The target was an Apple domain-containing protein from Aspergillus, and the sequence used may represent just one domain of it.

Target sequence: MLFTTSLLHLAAIFCSLTLATASADCLSELTYNEFASFNGAPITFKYGLLNATACGQYCERVKGCQAWSYVEGGGECDLYSSPALSTTVIHQFAHGRCSDSPVEQN

The site spanned several strands, their neighboring loops and part of a helix, mixing aromatic side chains with charged groups and exposed backbone. The binder was an antibody Fv, made of heavy-chain and light-chain variable domains.

Starting design: VH: DVHLQESGPGLVKPSQSLSLTCYVTGYPINIPYEITWIRQFPGNKLEWMGYINPYGDENYNPSLKNRISITRDTSKNQFFLKLNSVTAEDTASYYCAATFVRQSHRDDYWGQGTTLTVSS VL: QIVLTQSPAIMSASPGEKVTLTCSASSTVSSAGLYWYQQKPGSSPKLWIYSPFFLRSGVPARFSGSGSGTSYSLTISSLEAEDGASYFCHQRHLNNNTFGGGTKLEIK

Co-folded model of the target and the binder:
């Protein structure tokens, strides 16, 4: 009984670990009303994104993206390969960074 | 200095496809740029056609989306426009333009344009 | 499609005058995505003002941009002869990208 139950728990844990393979999380540090300054040009940029969440999701899709900046209105989303150097309170801007805990891909 | 040059056939028959190439030289190292295709009709009206960003994402004018494609060869810094099923209304000067973004600064460079005539 | 209207299509003014060019949108557009282009005869357009009050590097300080919502303007505080050109507004509101019809500014 205990041995059989242990095997089922191990199988469930293993299945959960394999199902947990995912992209980096770039939304957990989303900050509104802040302009983030970076060292250098973005690695890419895109217009027309509806909101800051969409910009963070774009960062999740782009390899090497570690941080992002978004401006309300035209929807410019700038992606960066390194964290911001500083921030300043400015309406209409948002930014975020990706987690430092990369997800292992099997 | 950044320089863009369009190249294309000059004349295309109705119902055929238009293919244009944009050659980009002199760009700053490690500064990404977006390529946009724009056309200017007789009478000087401008129409945005689409772009390809540094990551390779494409965005198209909805009025053209079913017959346009923008592609690139990053190893040669060449960008391509294809427009299918052309009509006389596609007669225009075609431009490629590069846009460079550095946080709060923007700069662009346009090619000289290439004229396309759609005629039997 | 958001329609940008620039009226009049042709405007004449003398050196030293203050000139204001207008761009009206059929619905609210993002001010951050509102641009102005200058085009001289025989040349391609070039970015002049962006977002909607920043000058492209090298644009003379006599130029300024302003506006929000559906109403935008390009102002030349004291016109100079080299300012004669066609001026186009352009907007990039989300996935909608359109140009205005342009205003040709002629120097008297």
């Amino acid at each position: 009984m205990l041995f059989t139950t242990s095997l089922l728990h191990l199988a469930a844990i293993f299945c959960s670990l394999t199902l947990a393979t995912a992209s980096a999380d770039c939304l957990s540090e989303l900050t509104y009303n802040e302009f983030a300054s970076f060292n250098g040009a973005p690695i890419t940029f895109k217009y027309g994104l509806l909101n800051a969440t969409a910009c963070g999701q774009y960062c999740e899709r782009v390899k090497g993206c570690q941080a992002w900046s978004y401006v309300e209105g035209g929807g410019e989303c700038d992606l960066y390969s390194s964290p911001a150097l500083s921030t300043t309170v400015i309406h209409q801007f948002a930014h975020g960074r990706c987690s430092d805990s990369p997800v292992e891909q099997n | 200095d950044v320089h863009l040059q369009e190249s294309g056939p000059g004349l295309v028959k109705p119902s055929q496809s238009l293919s244009l190439t944009c050659y980009v030289t002199g760009y700053p190292i490690n500064i990404p740029y977006e390529i946009t295709w724009i056309r200017q009709f007789p009478g000087n009206k401008l129409e945005w056609m689409g772009y390809i960003n540094p990551y390779g994402d494409e965005n198209y004018n909805p009025s053209l989306k079913n017959r346009i494609s923008i592609t690139r060869d990053t190893s040669k810094n060449q960008f391509f426009l294809k427009l299918n099923s052309v009509t006389a209304e596609d007669t225009a000067s075609y431009y490629c333009a590069a846009t460079f973004v550095r946080q709060s600064h923007r700069d662009d460079y346009w090619g000289q344009g290439t004229t396309l005539t759609v005629s039997s | 499609q958001i329609v940008l209207t620039q009226s009049p299509a042709i405007m004449s003014a003398s050196p030293g005058e203050k000139v204001t060019l207008t761009c009206s949108a059929s619905s609210t557009v993002s001010s951050a995505g509102l641009y102005w282009y200058q085009q001289k005869p025989g040349s391609s357009p070039k970015l002049w003002i962006y977002s909607p009050f920043f000058l492209r590097s090298g644009v003379p300080a006599r130029f300024s941009g302003s506006g929000s919502g559906t109403s935008y303007s390009l102002t030349i505080s004291s016109l100079e002869a080299e300012d004669g050109a066609s001026y186009f507004c352009h907007q990039r509101h989300l996935n909608n990208n359109t140009f205005g019809g342009g205003t040709k500014l002629e120097i008297k």

Residues are numbered sequentially along each chain, without an antibody numbering scheme. At the start, the heavy-chain loops gathered around target Ile43 to Tyr47, with CDR-H2 also reaching target Tyr58 on the helix. The light chain met target Tyr47 and the loops bearing Gly48, Gly73 and Gly74. All structures and effects on binding described here came from computation, and none was measured in an experiment. Each trial was compared with the baseline, meaning the best design up to that point.

Trial 1 changed heavy-chain Pro32 to Gly in CDR-H1, and the variant came out behind in the prediction. The proline had rested against target Ile43, whereas the glycine design could not be placed reliably on the target. Glycine removes the side chain and frees the backbone, so both packing and loop shape may have suffered.

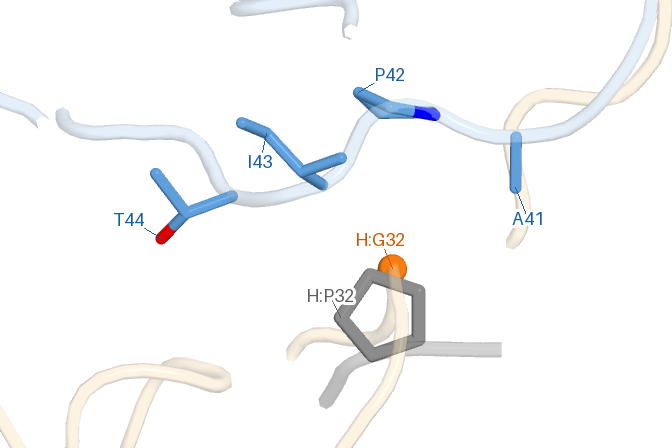
Heavy-chain Pro32 to Gly, with the old side chain in gray, the new residue in orange and target Ala41 to Thr44 in blue. These views use one predicted model apiece and draw its polar contacts as dashes; a bond that most other predictions lack is treated as absent in the text.

In trial 2, heavy-chain Tyr55 to Ile in CDR-H2 left predicted binding about the same, and tyrosine was retained. Isoleucine still touched target Thr44 and Val62 but lacked the packing against target Tyr58 and the hydrogen bonds to target Thr44 and the Arg61 backbone. The contacts did not explain why these losses cost so little.

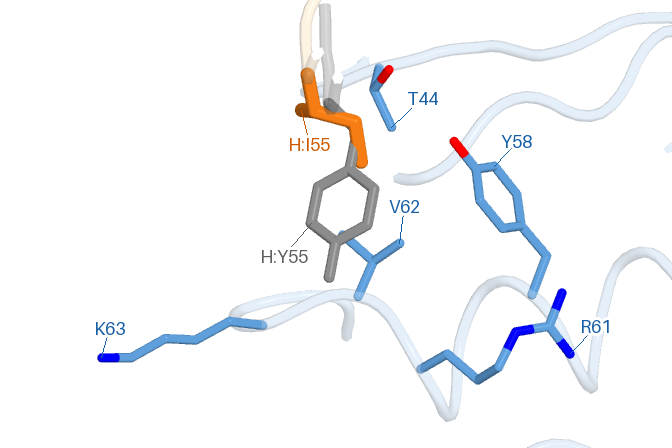
Heavy-chain Tyr55 to Ile beside target Thr44, Tyr58, Arg61 and Val62.

Trial 3, heavy-chain Arg106 to Lys in CDR-H3, came out roughly level in the prediction and was not carried forward. Like arginine, lysine formed a hydrogen bond to target Tyr47 and a salt bridge with target Glu76. Either long, positively charged side chain apparently served.

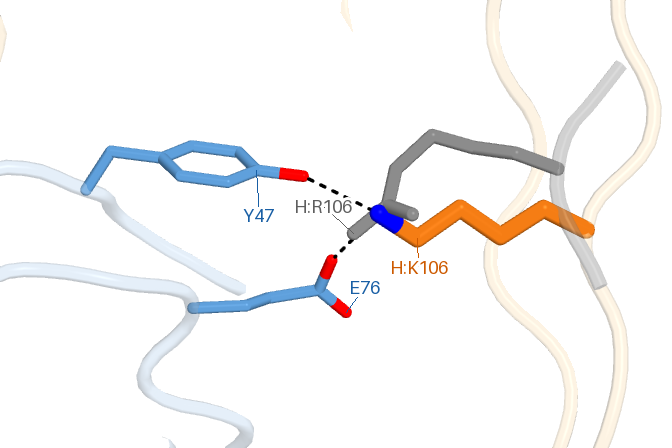
Heavy-chain Arg106 to Lys with target Tyr47 and Glu76.

Trial 4 mutated heavy-chain Tyr51 to Arg in CDR-H2, giving a design predicted to bind far more weakly. The tyrosine had only grazed target Lys46 and Tyr47, and no dependable structure emerged for the variant complex. A positive charge near that lysine may have been unfavorable, or the ring may have supported the binder's own loops.

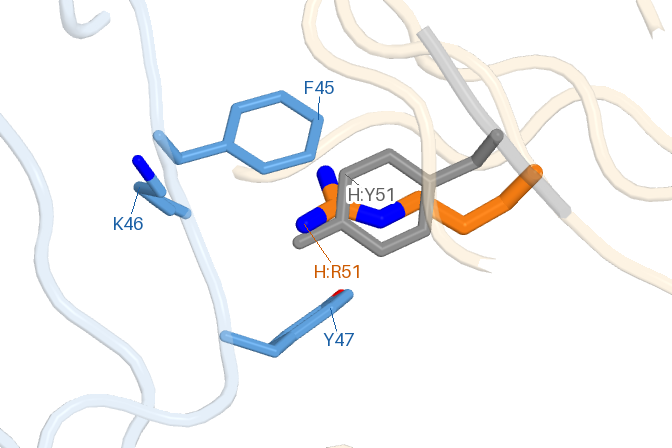
Heavy-chain Tyr51 to Arg near target Phe45, Lys46 and Tyr47.

With heavy-chain Pro54 to Leu, also in CDR-H2, trial 5 fell behind in the prediction. Proline had lain against target Thr44 and Phe45, but the leucine variant's placement was too uncertain to assign contacts. The compact ring probably helped shape a turn that fitted this strand.

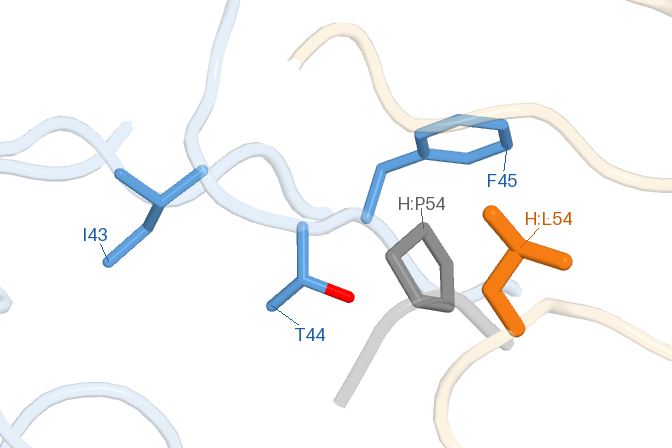
Heavy-chain Pro54 to Leu alongside target Ile43, Thr44 and Phe45.

Trial 6 changed light-chain Asn97 to Glu in CDR-L3 and came out ahead in the prediction, becoming the baseline. Neither residue contacted the target consistently. Elsewhere, light-chain Ser30 gained a hydrogen bond to the backbone of target Glu72. The benefit may have been indirect, but the contacts did not establish its cause.

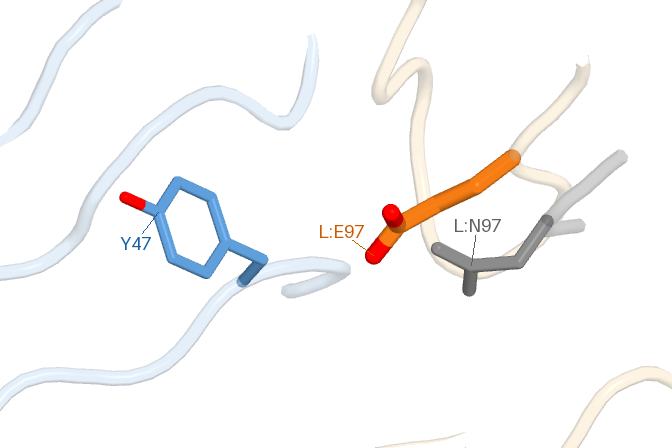
Light-chain Asn97 to Glu, shown with target Tyr47.

In trial 7, light-chain Gly33 to Phe in CDR-L1 produced a design predicted to bind more tightly. Glycine had made no lasting contact, while the new ring lay against target Tyr47, Val71, Gly73, Gly74 and Glu76. Glycines leave a loop's backbone accessible to a flat ring, which plausibly explained the gain.

Other contacts shifted too: heavy-chain Pro32 and Phe100 picked up packing against target Pro42, while heavy-chain Arg106 lost its salt bridge and light-chain Ser30 its newly gained hydrogen bond. Light-chain Phe33 joined Glu97 in the baseline.

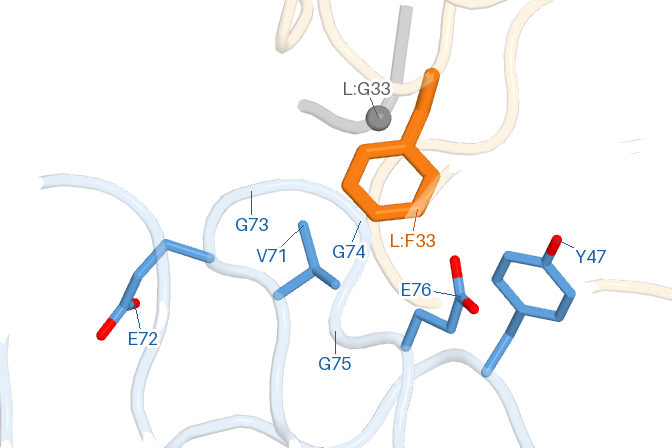
Light-chain Gly33 to Phe with target Tyr47 and the stretch from Val71 to Glu76.

Trial 8, heavy-chain Tyr55 to Leu, came out behind in the prediction. Leucine kept contact with target Thr44 and Val62 but lost the hydrogen bonds to target Thr44 and the Arg61 backbone. Isoleucine had lost the same bonds without a clear penalty, so they could not be the whole explanation. The different branching or the changed baseline may have mattered.

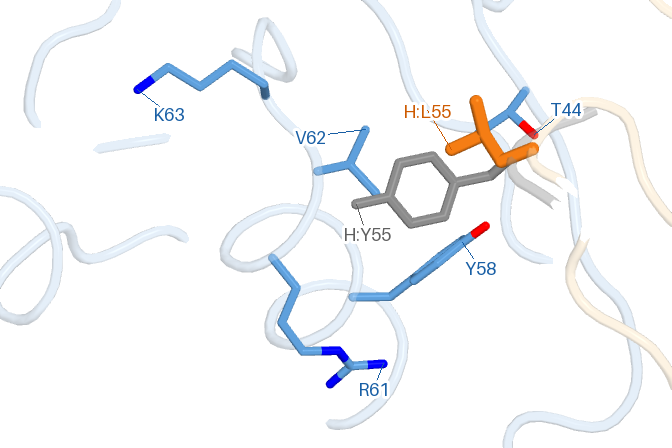
Heavy-chain Tyr55 to Leu near target Thr44, Tyr58, Arg61 and Val62.

Trial 9 took heavy-chain Gln103 to Pro in CDR-H3, and the variant was predicted to bind much more weakly. In this baseline, glutamine had packed against target Phe35 and Ser69 and hydrogen-bonded to Ser69 and the Ala36 backbone, while its own backbone bonded to target Glu76 and Asp78. Proline touched only target Gly40. Having neither a polar side chain nor a backbone NH, it presumably could not sustain that network.

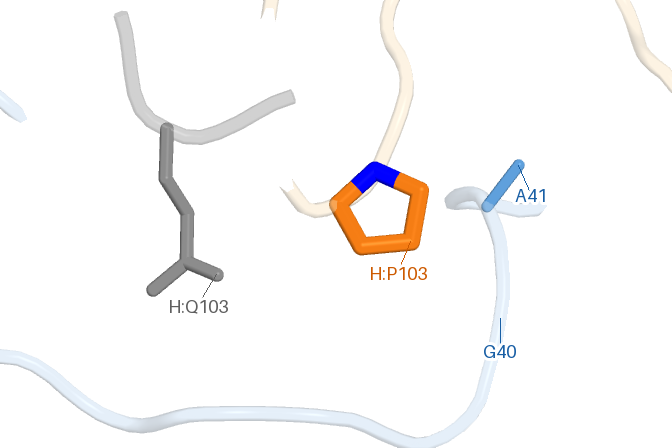
Heavy-chain Gln103 to Pro near target Gly40 and Ala41, with the old binder superimposed on the new pose.

Heavy-chain Pro54 to Tyr put trial 10 far behind in the prediction. Where proline had fitted against target Thr44 and Phe45, tyrosine yielded no trustworthy arrangement of the complex. Together with the leucine result, this suggested that the position had little spare room, depended on proline's rigidity, or both.

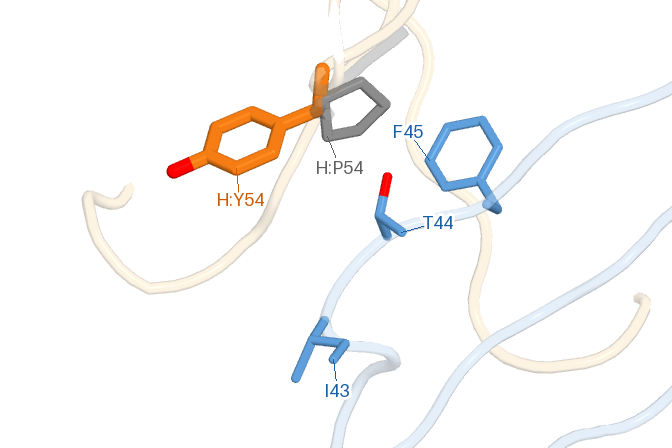
Heavy-chain Pro54 to Tyr beside target Ile43, Thr44 and Phe45.

Trial 11 changed light-chain Phe33 to Ile, and the design was predicted to bind more weakly. The ring's broad contact gave way to glancing touches on target Tyr47 and Gly73 to Gly75. Hydrophobicity alone seemed insufficient, since a shorter, branched side chain did not cover the same surface.

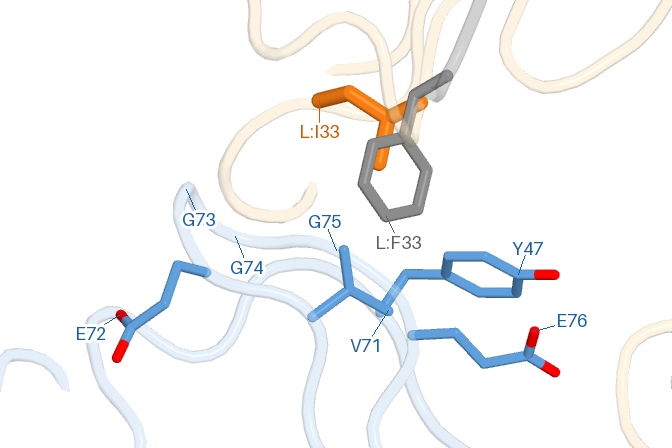
Light-chain Phe33 to Ile with target Tyr47 and Val71 through Glu76.

In trial 12, light-chain Phe33 to Trp came out far behind in the prediction. Phenylalanine had nestled against target Tyr47 and the glycine-rich loop, but the tryptophan complex could not be modelled with confidence. The larger ring system may have exceeded the available space.

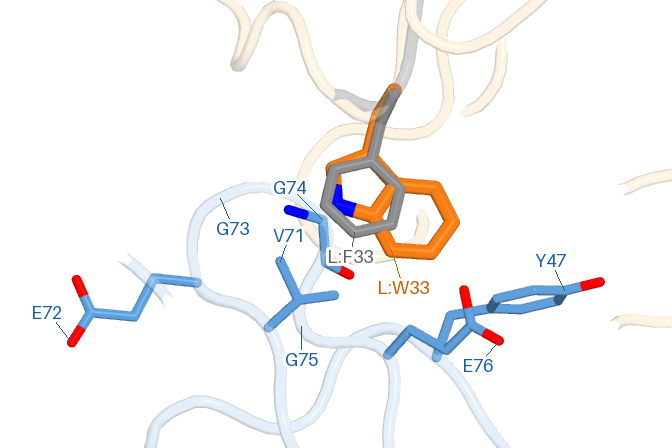
Light-chain Phe33 to Trp near target Tyr47 and Val71 through Glu76.

Trial 13 mutated heavy-chain Glu34 to Leu in CDR-H1, and the result was predicted to bind more tightly. Glutamate had leaned on target Phe45 without forming a salt bridge to the target, whereas leucine reached both Phe45 and Tyr47. Burying a charge is costly, so a nonpolar side chain probably suited this aromatic patch better.

Hydrogen bonds also appeared between heavy-chain Asn53 and target Thr44, and between the backbones of light-chain Leu94 and target Gly73, although heavy-chain Pro32 and Pro54 lost their packing against target Phe45. Heavy-chain Leu34 entered the baseline.

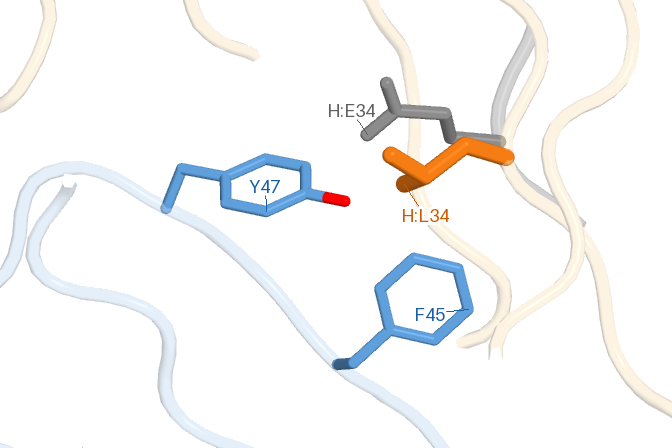
Heavy-chain Glu34 to Leu beside target Phe45 and Tyr47.

Trial 14, light-chain Ser30 to Asn in CDR-L1, ended behind in the prediction. By then serine only brushed target Glu72, Gly73 and Gln92, while asparagine hydrogen-bonded to Gln92 and the Glu72 backbone. These gains did not account for the outcome, though new hydrogen bonds need not repay the cost of displacing water.

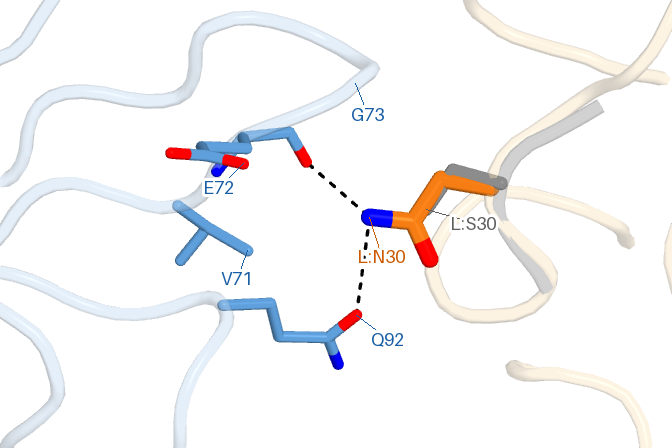
Light-chain Ser30 to Asn with target Val71, Glu72, Gly73 and Gln92.

After light-chain Ser30 to Thr in trial 15, the design was predicted to bind far more weakly. Threonine pressed against target Gly73, which serine had merely skimmed. Both replacements were larger than serine, hinting that small size mattered, but the contacts left so large a drop unexplained.

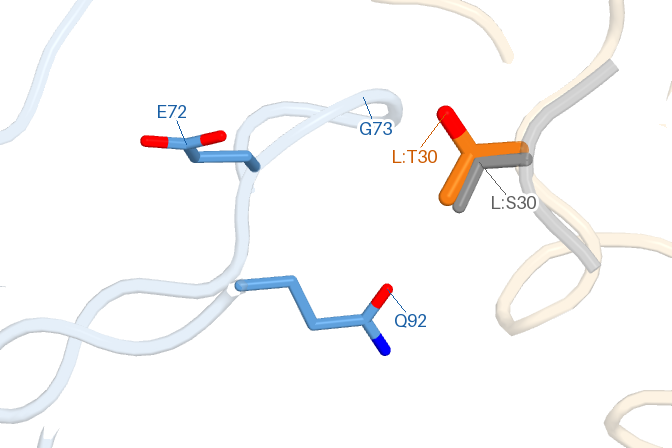
Light-chain Ser30 to Thr near target Glu72, Gly73 and Gln92.

Trial 16 changed heavy-chain Asp57 to Trp in CDR-H2 and came out far behind in the prediction. Aspartate had formed a salt bridge with target Lys46 and a hydrogen bond to target Tyr58. Tryptophan lay against both but made neither bond, and heavy-chain Asn53 and Tyr55 lost their hydrogen bonds to target Thr44. Bulk appeared to be a poor substitute for a well-placed negative charge.

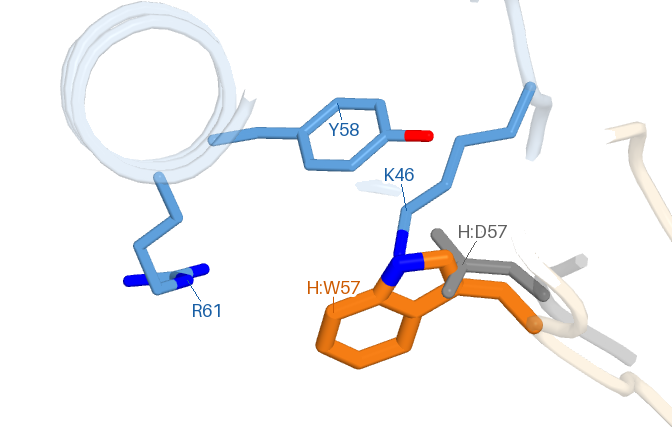
Heavy-chain Asp57 to Trp alongside target Lys46, Tyr58 and Arg61.

In trial 17, heavy-chain Asn59 to Arg in CDR-H2 made little difference to predicted binding, and the baseline stood. Asparagine had scarcely reached target Tyr47, while arginine hydrogen-bonded to that residue's backbone and packed against target Gly48. It also brought a positive charge close to target Lys46, and repulsion may have offset the gains.

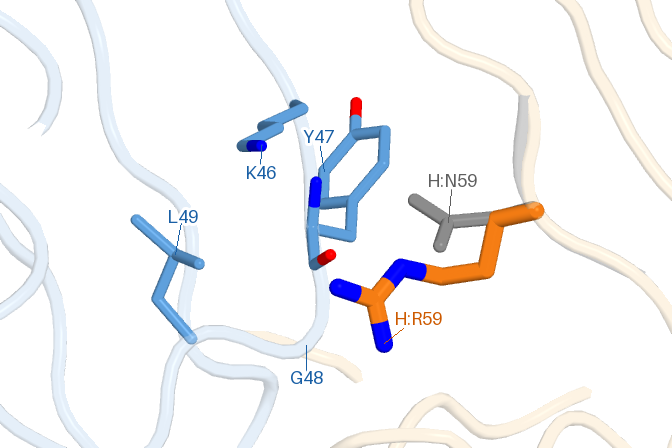
Heavy-chain Asn59 to Arg with target Lys46 through Leu49.

Trial 18 mutated light-chain Arg92 to Gln in CDR-L3, giving a variant predicted to bind more weakly. Arginine had stretched across target Tyr47 and Gly74, but glutamine reached only Tyr47. Shorter reach was a plausible cause, although the mutation also removed a charge.

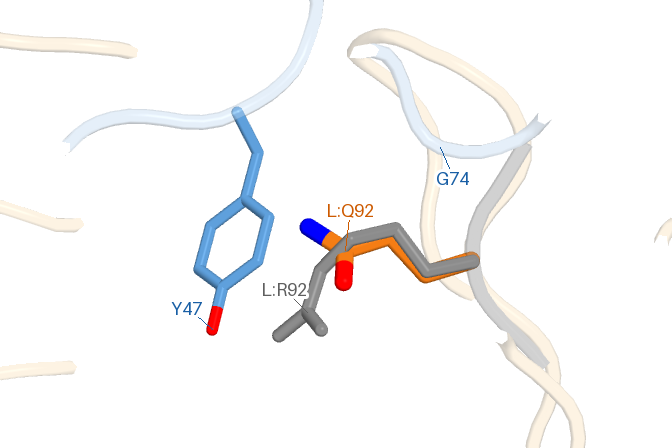
Light-chain Arg92 to Gln beside target Tyr47 and Gly74.

The best design overall was the baseline from trial 13, combining light-chain Asn97 to Glu, light-chain Gly33 to Phe and heavy-chain Glu34 to Leu. It came out far ahead of the start in the prediction, and its interface was modelled with moderate confidence.

Final design: VH: DVHLQESGPGLVKPSQSLSLTCYVTGYPINIPYLITWIRQFPGNKLEWMGYINPYGDENYNPSLKNRISITRDTSKNQFFLKLNSVTAEDTASYYCAATFVRQSHRDDYWGQGTTLTVSS VL: QIVLTQSPAIMSASPGEKVTLTCSASSTVSSAFLYWYQQKPGSSPKLWIYSPFFLRSGVPARFSGSGSGTSYSLTISSLEAEDGASYFCHQRHLNNETFGGGTKLEIK

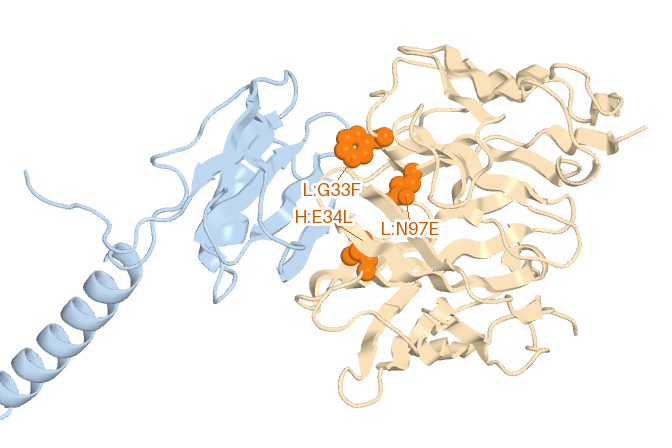
The whole final complex, with the target in pale blue, the binder in pale orange and the side chains that differ from the start as orange spheres.

Taken together, the predictions favored a binder that covered target Phe45, Tyr47 and the adjacent glycine-rich loop with well-fitted nonpolar groups: leucine at heavy-chain 34 and phenylalanine at light-chain 33. Heavy-chain Val101 and light-chain Leu94 added packing, though neither was varied. The long arginine was preferred at light-chain 92, as was glutamate at light-chain 97 despite its lack of steady contact.

Around that patch, the predictions favored keeping polar partners, notably heavy-chain Asp57 facing target Lys46 and Tyr58, and a hydrogen-bonding glutamine at heavy-chain 103. Heavy-chain Tyr51, Asn53 and Tyr55 supplied further hydrogen bonds, although isoleucine was tolerated at 55 in the starting design, as was lysine at heavy-chain 106 opposite target Glu76.

The predictions argued against replacing the heavy-chain prolines at 32 and 54, enlarging light-chain Ser30, or exchanging light-chain Phe33 for a branched chain or a bigger ring. In the heavy chain they also disfavored arginine at 51, leucine at 55, tryptophan at 57 and proline at 103. On this target, they rewarded side chains matched to the local shape and charge more reliably than added bulk or extra contacts.